Interviewer: The target is a Tat (twin-arginine translocation) pathway signal sequence protein from Spirosoma endophyticum, possibly one domain of it: MTEYNLNKLTRRKLINLAFTSAAFLAEVTQPAFKLELYYFEGHFIEVSYRKKKPVNEAVHWQICTVNHFPDSPDNTNYLTIYLTQITLPMGKMKN

The starting design is a 70-residue minibinder: MRRRLDREKYFSSGDLEDLYLELKASKKSPEEIIEEARRAVEEAIGGQDSGAALVLRAIYRKFVEEVRRQ

Structure prediction before any mutation:
């Protein structure tokens, strides 16, 4: 495909694209929700999660929505949370 | 930011964690770690003025803050 039209993908295919082919850029983790930002061929793909009640001992994140938008100046407002509230997966660094 | 077939040419917050662990194992100073991260991020940006570049700079800024909290 010479052009990327993510609007043609089903939700499942968009999530699969994010997890298998896109570059993971950033994560924002809050007590009740988590966001992951991926990048694929000039498009951002955002996967949002909601915290599911624990089963036994483990906390589980359930995918809530998946969104996508082009990397263009018109869409910079969608990046604000990632520019200000990034969570780094570096637990050892805090110690 | 540049990415094609595999992970060889893209960069993420996870890559910064890997870099930190590698550099810590080599006993490098925090400032050396910060400089290596700066070079990796700037290489990934490649002079682009894009939303992806903004995110990568924010990741770098947060990385520097976390390294310096030691």
């Amino acid at each position: 495909m010479t052009e990327y039209n993510l609007n043609k993908l089903t939700r499942r295919k968009l999530i699969n694209l994010a997890f298998t082919s896109a570059a993971f850029l950033a994560e924002v983790t809050q007590p009740a929700f988590k966001l992951e930002l991926y990048y694929f061929e000039g498009h951002f793909i955002e996967v949002s999660y909601r915290k599911k009640k624990p089963v036994n001992e483990a906390v589980h994140w359930q995918i809530c929505t998946v969104n996508h938008f082009p990397d263009s100046p018109d869409n910079t407002n969608y990046l604000t949370i990632y520019l200000t509230q990034i969570t780094l997966p570096m637990g050892k660094m805090k110690n | 930011m540049r990415r094609r077939l595999d992970r060889e040419k893209y960069f993420s917050s996870g890559d910064l964690e890997d870099l930190y662990l590698e550099l810590k194992a080599s006993k490098k100073s925090p400032e050396e770690i910060i400089e290596e991260a700066r070079r990796a991020v700037e290489e990934a940006i490649g002079g682009q003025d894009s939303g992806a570049a903004l995110v990568l700079r924010a990741i770098y800024r947060k990385f520097v803050e976390e390294v310096r909290r030691q």

Where do they meet?

Designer: Binder helix 4 lies on a largely hydrophobic target surface that includes L37, L79, L83, I86 and L88. Binder S13, in helix 2, makes a backbone hydrogen bond with target strand residue L25, and the rest of that helix meets the target loop around P89. All structures and binding changes here are computed, not measured in a lab.

Interviewer: Assess whether the binder substitution V67L damages binding.

Designer: It doesn't; predicted binding is stable. In helix 4, valine only grazes target M93, while the longer leucine rests against it. That brings no clear benefit, so valine stays.

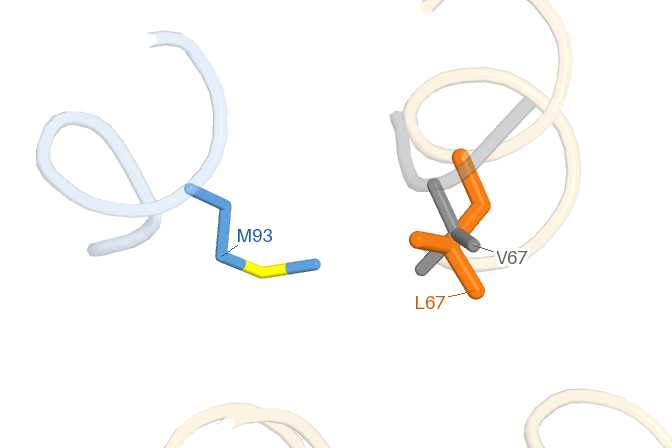
V67L beside target M93, with the old side chain gray, the new one orange and target residues blue. In every panel, a dashed line is a polar contact in that particular model; the text follows the consensus of the predictions, so the two can differ.

Interviewer: I'm deciding whether to order S12G. Does it bind better or worse than the start?

Designer: Better, by prediction. The loop serine lies against target F24, whereas glycine only brushes F24 and L25, and binder I59 gains contact with target A26. A smaller, more flexible residue may let the binder settle closer. This becomes the best design so far, and each mutant builds on whichever design holds that place.

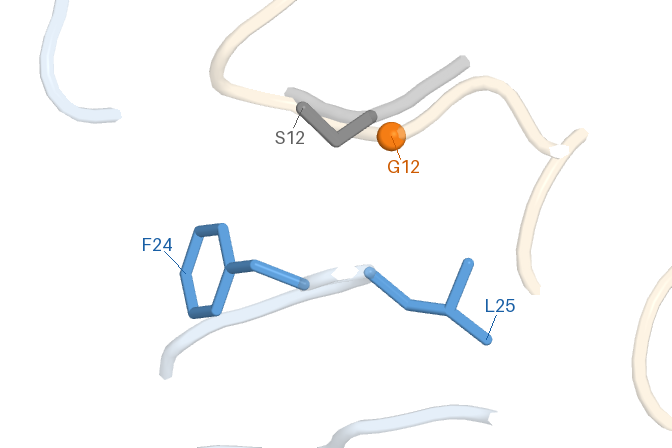
S12G beside target F24 and L25.

Interviewer: Is E17I expected to increase affinity?

Designer: No; little change is expected. This helix 2 glutamate touches target P89, and isoleucine reaches K92 and M93 too. The wider contact earns nothing evident, so E17 stays.

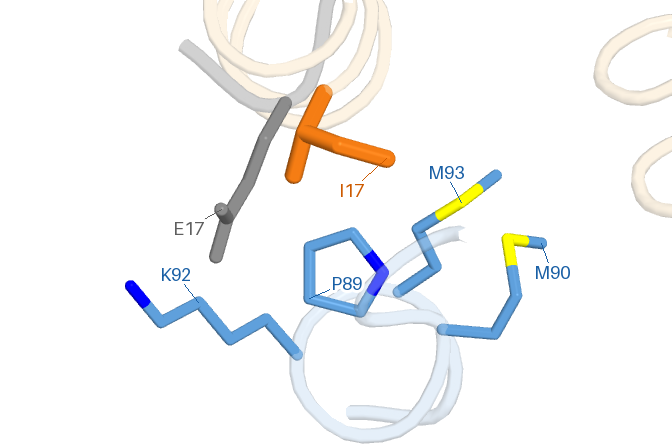
E17I with target P89, M90, K92 and M93.

Interviewer: Does S13L damage binding?

Designer: It does; modelled binding suffers. Leucine keeps the backbone pairing with target L25, adds one with F24 and touches F24, A26 and P89, while binder E66 gains target L88. But serine's additional hydrogen bond to the L25 backbone disappears, suggesting that a polar side chain is worth more here than extra packing.

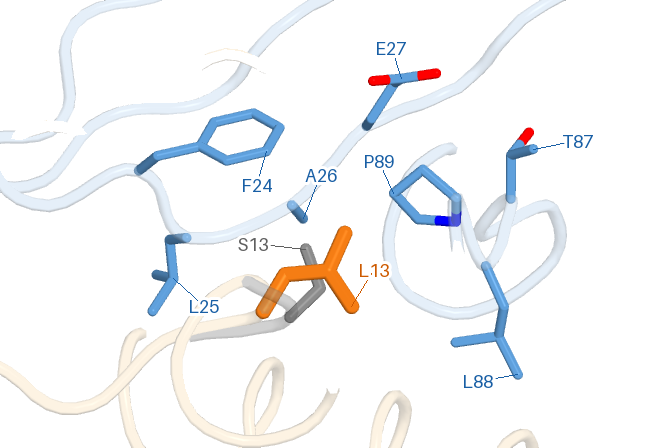
S13L with target F24 to E27 and T87 to P89.

Interviewer: Would K62E bind better or worse than the best design so far?

Designer: Worse; predicted binding drops. Both side chains reach from helix 4 to target L88, so the contacts don't explain it. The reversed charge or shorter hydrocarbon stretch could be responsible.

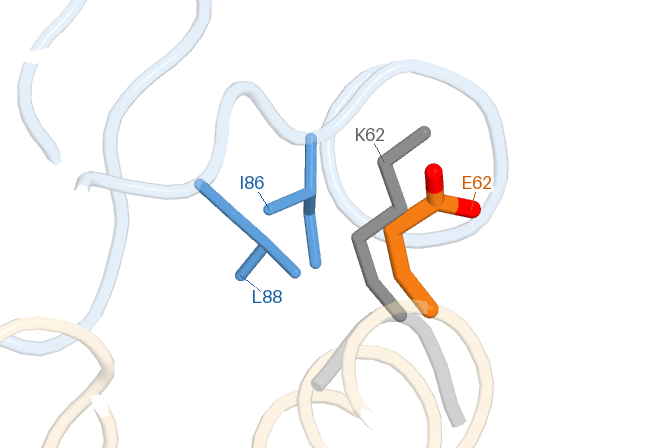
K62E beside target I86 and L88.

Interviewer: Is L21F/A58G expected to raise affinity?

Designer: No; a decrease is expected. Binder position 21 trades a glancing contact with target K92 for packing against M93, while position 58 loses target L83. Binder R2 gains a salt bridge to target E36, and binder K62 reaches target I86. Glycine may leave a gap and loosen helix 4, but neither substitution is tested alone.

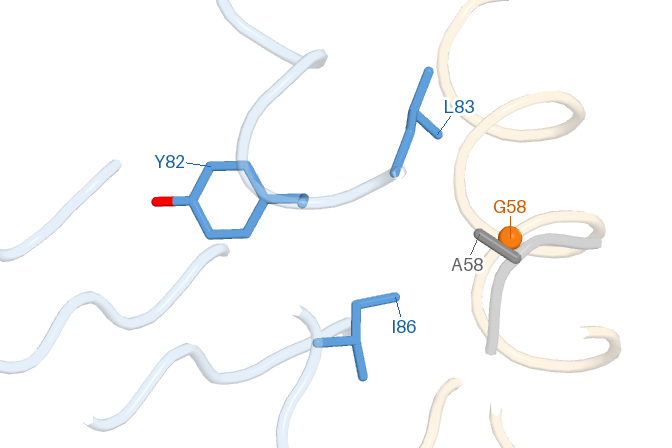
A58G with target Y82, L83 and I86.

Interviewer: Assess whether E66Q harms binding.

Designer: It doesn't; computed binding holds steady. Glutamate skims target L88 and M93, and the neutral glutamine sits more fully against L88 and M90. With no clear gain, E66 stays.

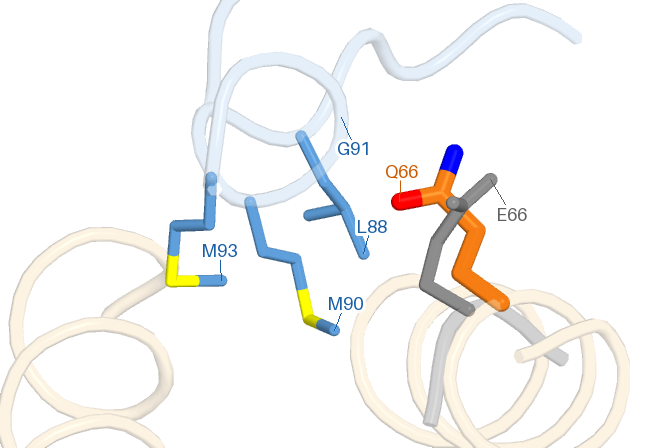
E66Q with target L88, M90, G91 and M93.

Interviewer: If I order E17D, should I expect better or worse binding?

Designer: Neither; the prediction is about the same. Aspartate is shorter but preserves the charge and the contact with target P89. The position seems tolerant, and glutamate is retained.

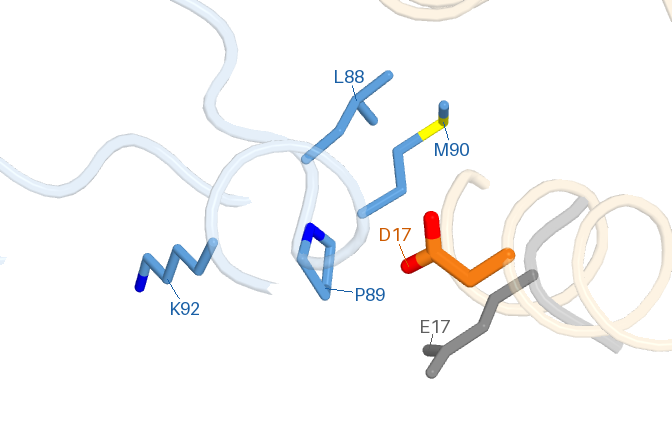
E17D with target L88, P89, M90 and K92.

Interviewer: Is V67D expected to increase affinity?

Designer: No; a large decrease is expected. Valine has only a faint contact with target M93, yet the mutant cannot be placed reliably on the target. Since leucine is tolerated, aspartate may put charge in a hydrophobic spot or destabilize the helix.

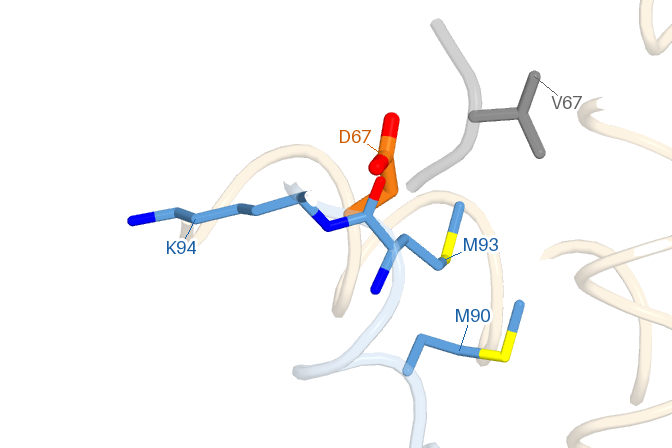
V67D laid onto the earlier design's pose, with target M90, M93 and K94.

Interviewer: Does K62H/E66R damage binding?

Designer: It does; predicted binding suffers badly. The binder adopts a different pose. Its position 62 leaves target L88 to hydrogen-bond with D71 and T76 and touch S72 and P73, while its position 66 moves from the edge of target L88 and M93 to graze P73. The new bonds apparently don't replace the original fit, and the blame can't be assigned to either substitution.

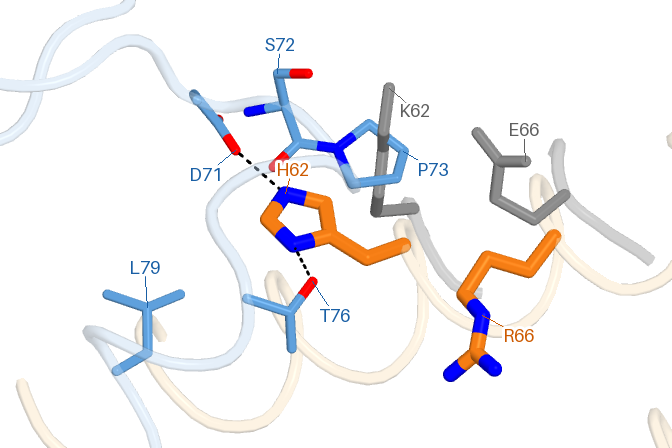
K62H/E66R with the old binder laid onto the new pose, near target D71, S72, P73 and T76.

Interviewer: Is S13Q better or worse than the best design so far?

Designer: Better; modelled binding improves. Glutamine retains the backbone pairing with target L25. In place of serine's additional bond to L25, it hydrogen-bonds to the backbones of target E27 and T87, and it contacts F24, A26 and L88. Its length and amide tip seem to bridge the target's strand and loop. Although binder V55 loses target L25, S13Q is carried forward with S12G.

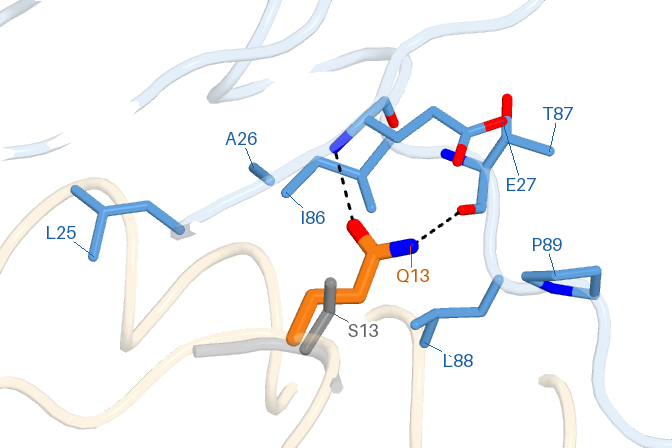
S13Q with target L25 to E27 and I86 to P89.

Interviewer: Should K62M increase affinity?

Designer: No; a steep fall is expected. Lysine now lies across target I86 and L88, and with methionine no dependable pose emerges. Methionine would seem to suit those greasy neighbors, so lysine's charged tip may matter, though no salt bridge accounts for it.

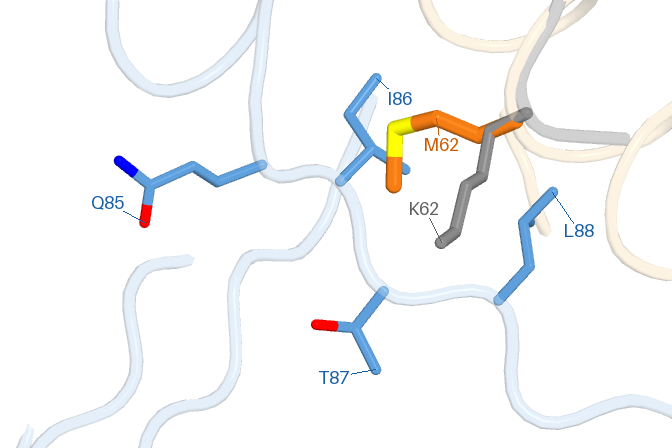
K62M laid onto the earlier design's pose, with target Q85 to L88.

Interviewer: Assess whether L54I/A58M damages binding.

Designer: It does, severely, in the prediction. Beforehand, binder L54 skims target T76 and L83, and binder A58 sits against L83. Both new side chains press on L83, the pose shifts, and binder F63 loses target L88. Crowding is a plausible cause, though either substitution could contribute.

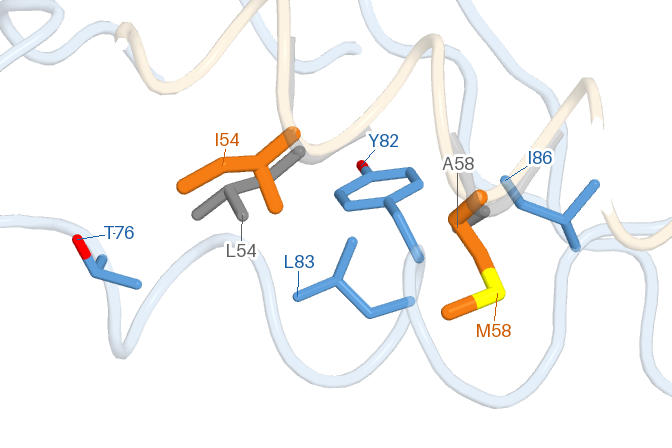
L54I/A58M with target T76, Y82, L83 and I86.

Interviewer: I'm considering Q13W. Better or worse?

Designer: Far worse, by prediction. The mutant has no trustworthy placement, so its contacts are unknown. A bulky, rigid indole probably cannot reproduce glutamine's hydrogen bonds to both target E27 and T87.

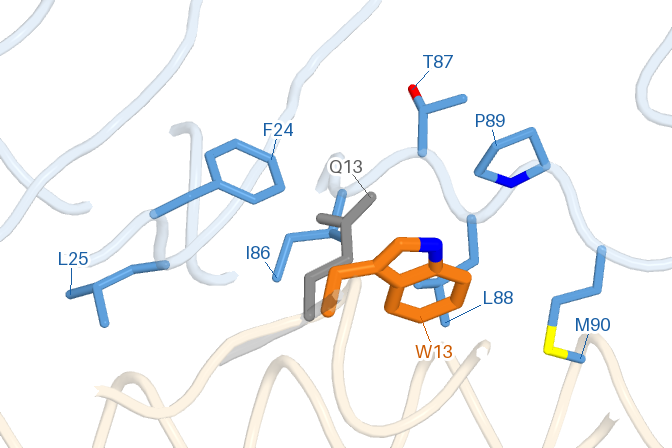
Q13W laid onto the earlier design's pose, with target F24, L25 and I86 to M90.

Interviewer: Is Y20Q expected to strengthen binding?

Designer: No; much weaker binding is expected. In the best design so far, this helix 2 tyrosine rests on target M90. Glutamine meets M93 instead, and the binder shifts. Aromatic rings pair well with methionine, so the ring may help hold that loop.

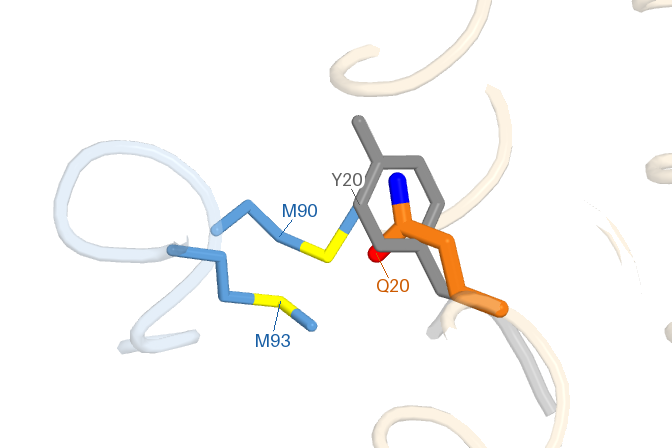
Y20Q beside target M90 and M93.

Interviewer: Does G12A/R61E hurt binding?

Designer: It does; computed binding falls sharply. Alanine sits against target L25, which glycine only brushes. Binder R61 donates a hydrogen bond to the target's L83 backbone, while glutamate finds no lasting partner. The lost bond, a tighter loop or both could be responsible.

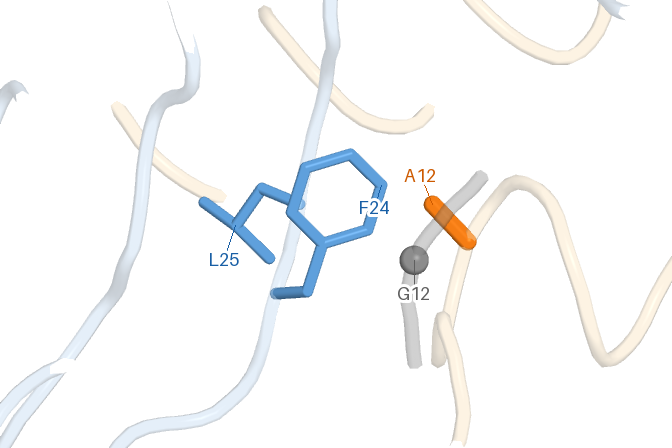
G12A beside target F24 and L25.

Interviewer: Would L54Q/L56R bind better or worse?

Designer: Better; predicted binding improves, and both are carried forward. Glutamine keeps leucine's light touch on target T76 and L83. Arginine just reaches target L25, from a position that had no consistent contact. Binder V55 regains L25, while binder Y10 loses target Y39. Polar residues at the rim may help seat helix 4, but these small changes don't clearly explain the gain or single out either substitution.

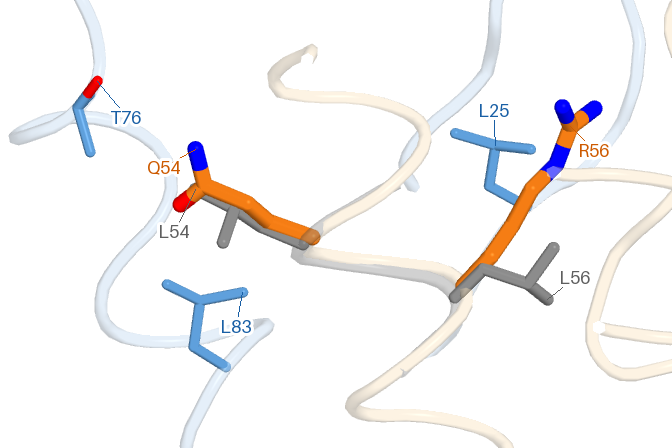
L54Q/L56R with target L25, T76 and L83.

Interviewer: Is Q13Y/K62R expected to increase affinity?

Designer: No; a large decrease is expected. Tyrosine keeps the backbone pairing with target L25 and touches L88 and P89, but loses the bonds to E27 and T87. Arginine holds target L88 but not I86. The pose moves, and binder E17 loses target L88. This fits a preference for glutamine at 13, although arginine's share is unknown.

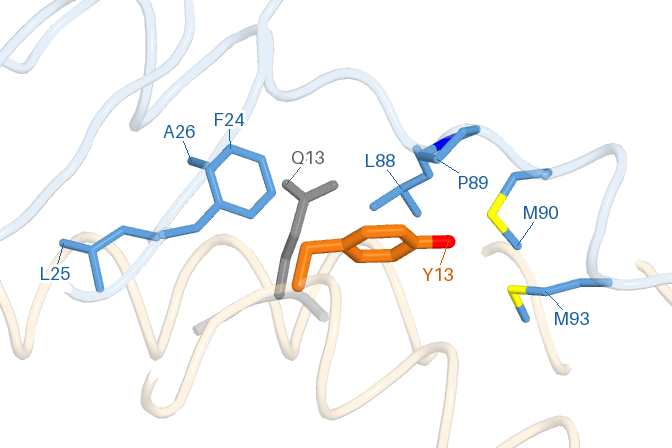
Q13Y with target F24 to A26, L88 to M90, and M93.

Interviewer: Assess whether Q54E/K62E damages binding.

Designer: It does; modelled binding suffers greatly. Binder position 54 loses its slight contact with target T76 but still grazes L83, and position 62 keeps target L88 while losing I86. Added negative charge may be unwelcome beside this hydrophobic surface. K62E alone is unfavorable in an earlier design, but that doesn't establish what Q54E adds.

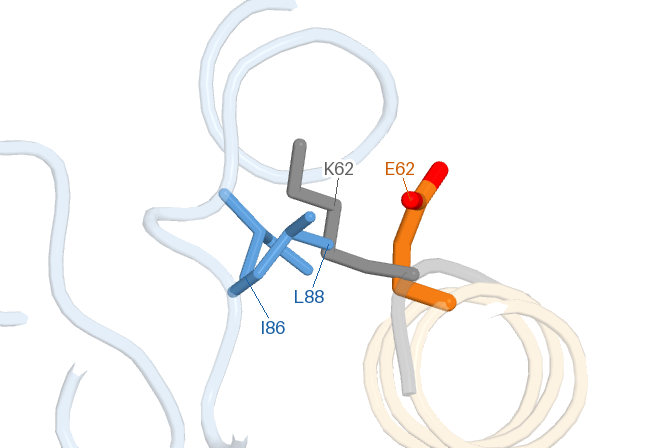
K62E near target I86 and L88.

Interviewer: Which design comes out best overall?

Designer: S12G/S13Q/L54Q/L56R, which is predicted to bind far better than the start and has a confidently modelled interface. Its sequence is: MRRRLDREKYFGQGDLEDLYLELKASKKSPEEIIEEARRAVEEAIGGQDSGAAQVRRAIYRKFVEEVRRQ

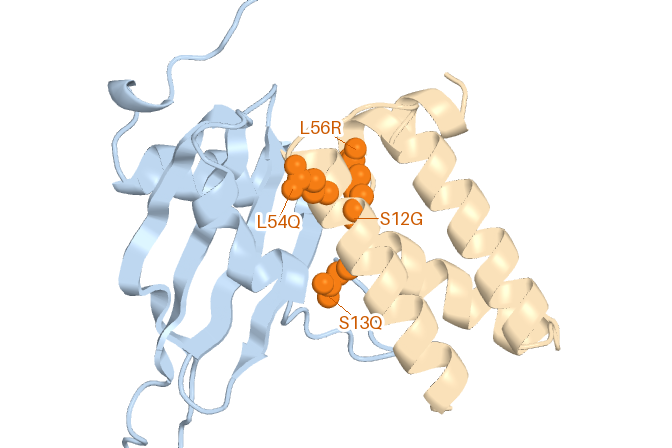
The whole final complex, with the target pale blue, the binder pale orange and side chains that differ from the start as orange spheres.

Interviewer: So what does this target want from a binder?

Designer: The predictions favor a hydrophobic face on helix 4. Binder V55 covers target L25, L37 and L79, binder A58 meets target L83, binder I59 meets target A26 and I86, and binder F63 meets target L88 and M90. The backbone at binder G51 and A52 hydrogen-bonds to target D71. Of these binder positions only 58 is varied, and alanine fares better than glycine or methionine, though both come with a second substitution.

Along the target's strand, they favor glycine at binder position 12 and glutamine at 13, which pairs with target L25 and reaches the backbones of E27 and T87. Against the target's loop, they favor binder Y20's aromatic ring on M90 and binder K62's long, positively tipped chain across I86 and L88. At the rim, binder Q54 and R56 are favored as a pair, and R61 seems worth keeping.

They disfavor leucine or aromatic bulk at binder position 13, glutamine at 20, glutamate or methionine at 62, and aspartate at 67. Extra packing at 17, 66 or 67 leaves predicted binding about the same, so added contact alone is a poor reason to keep a substitution.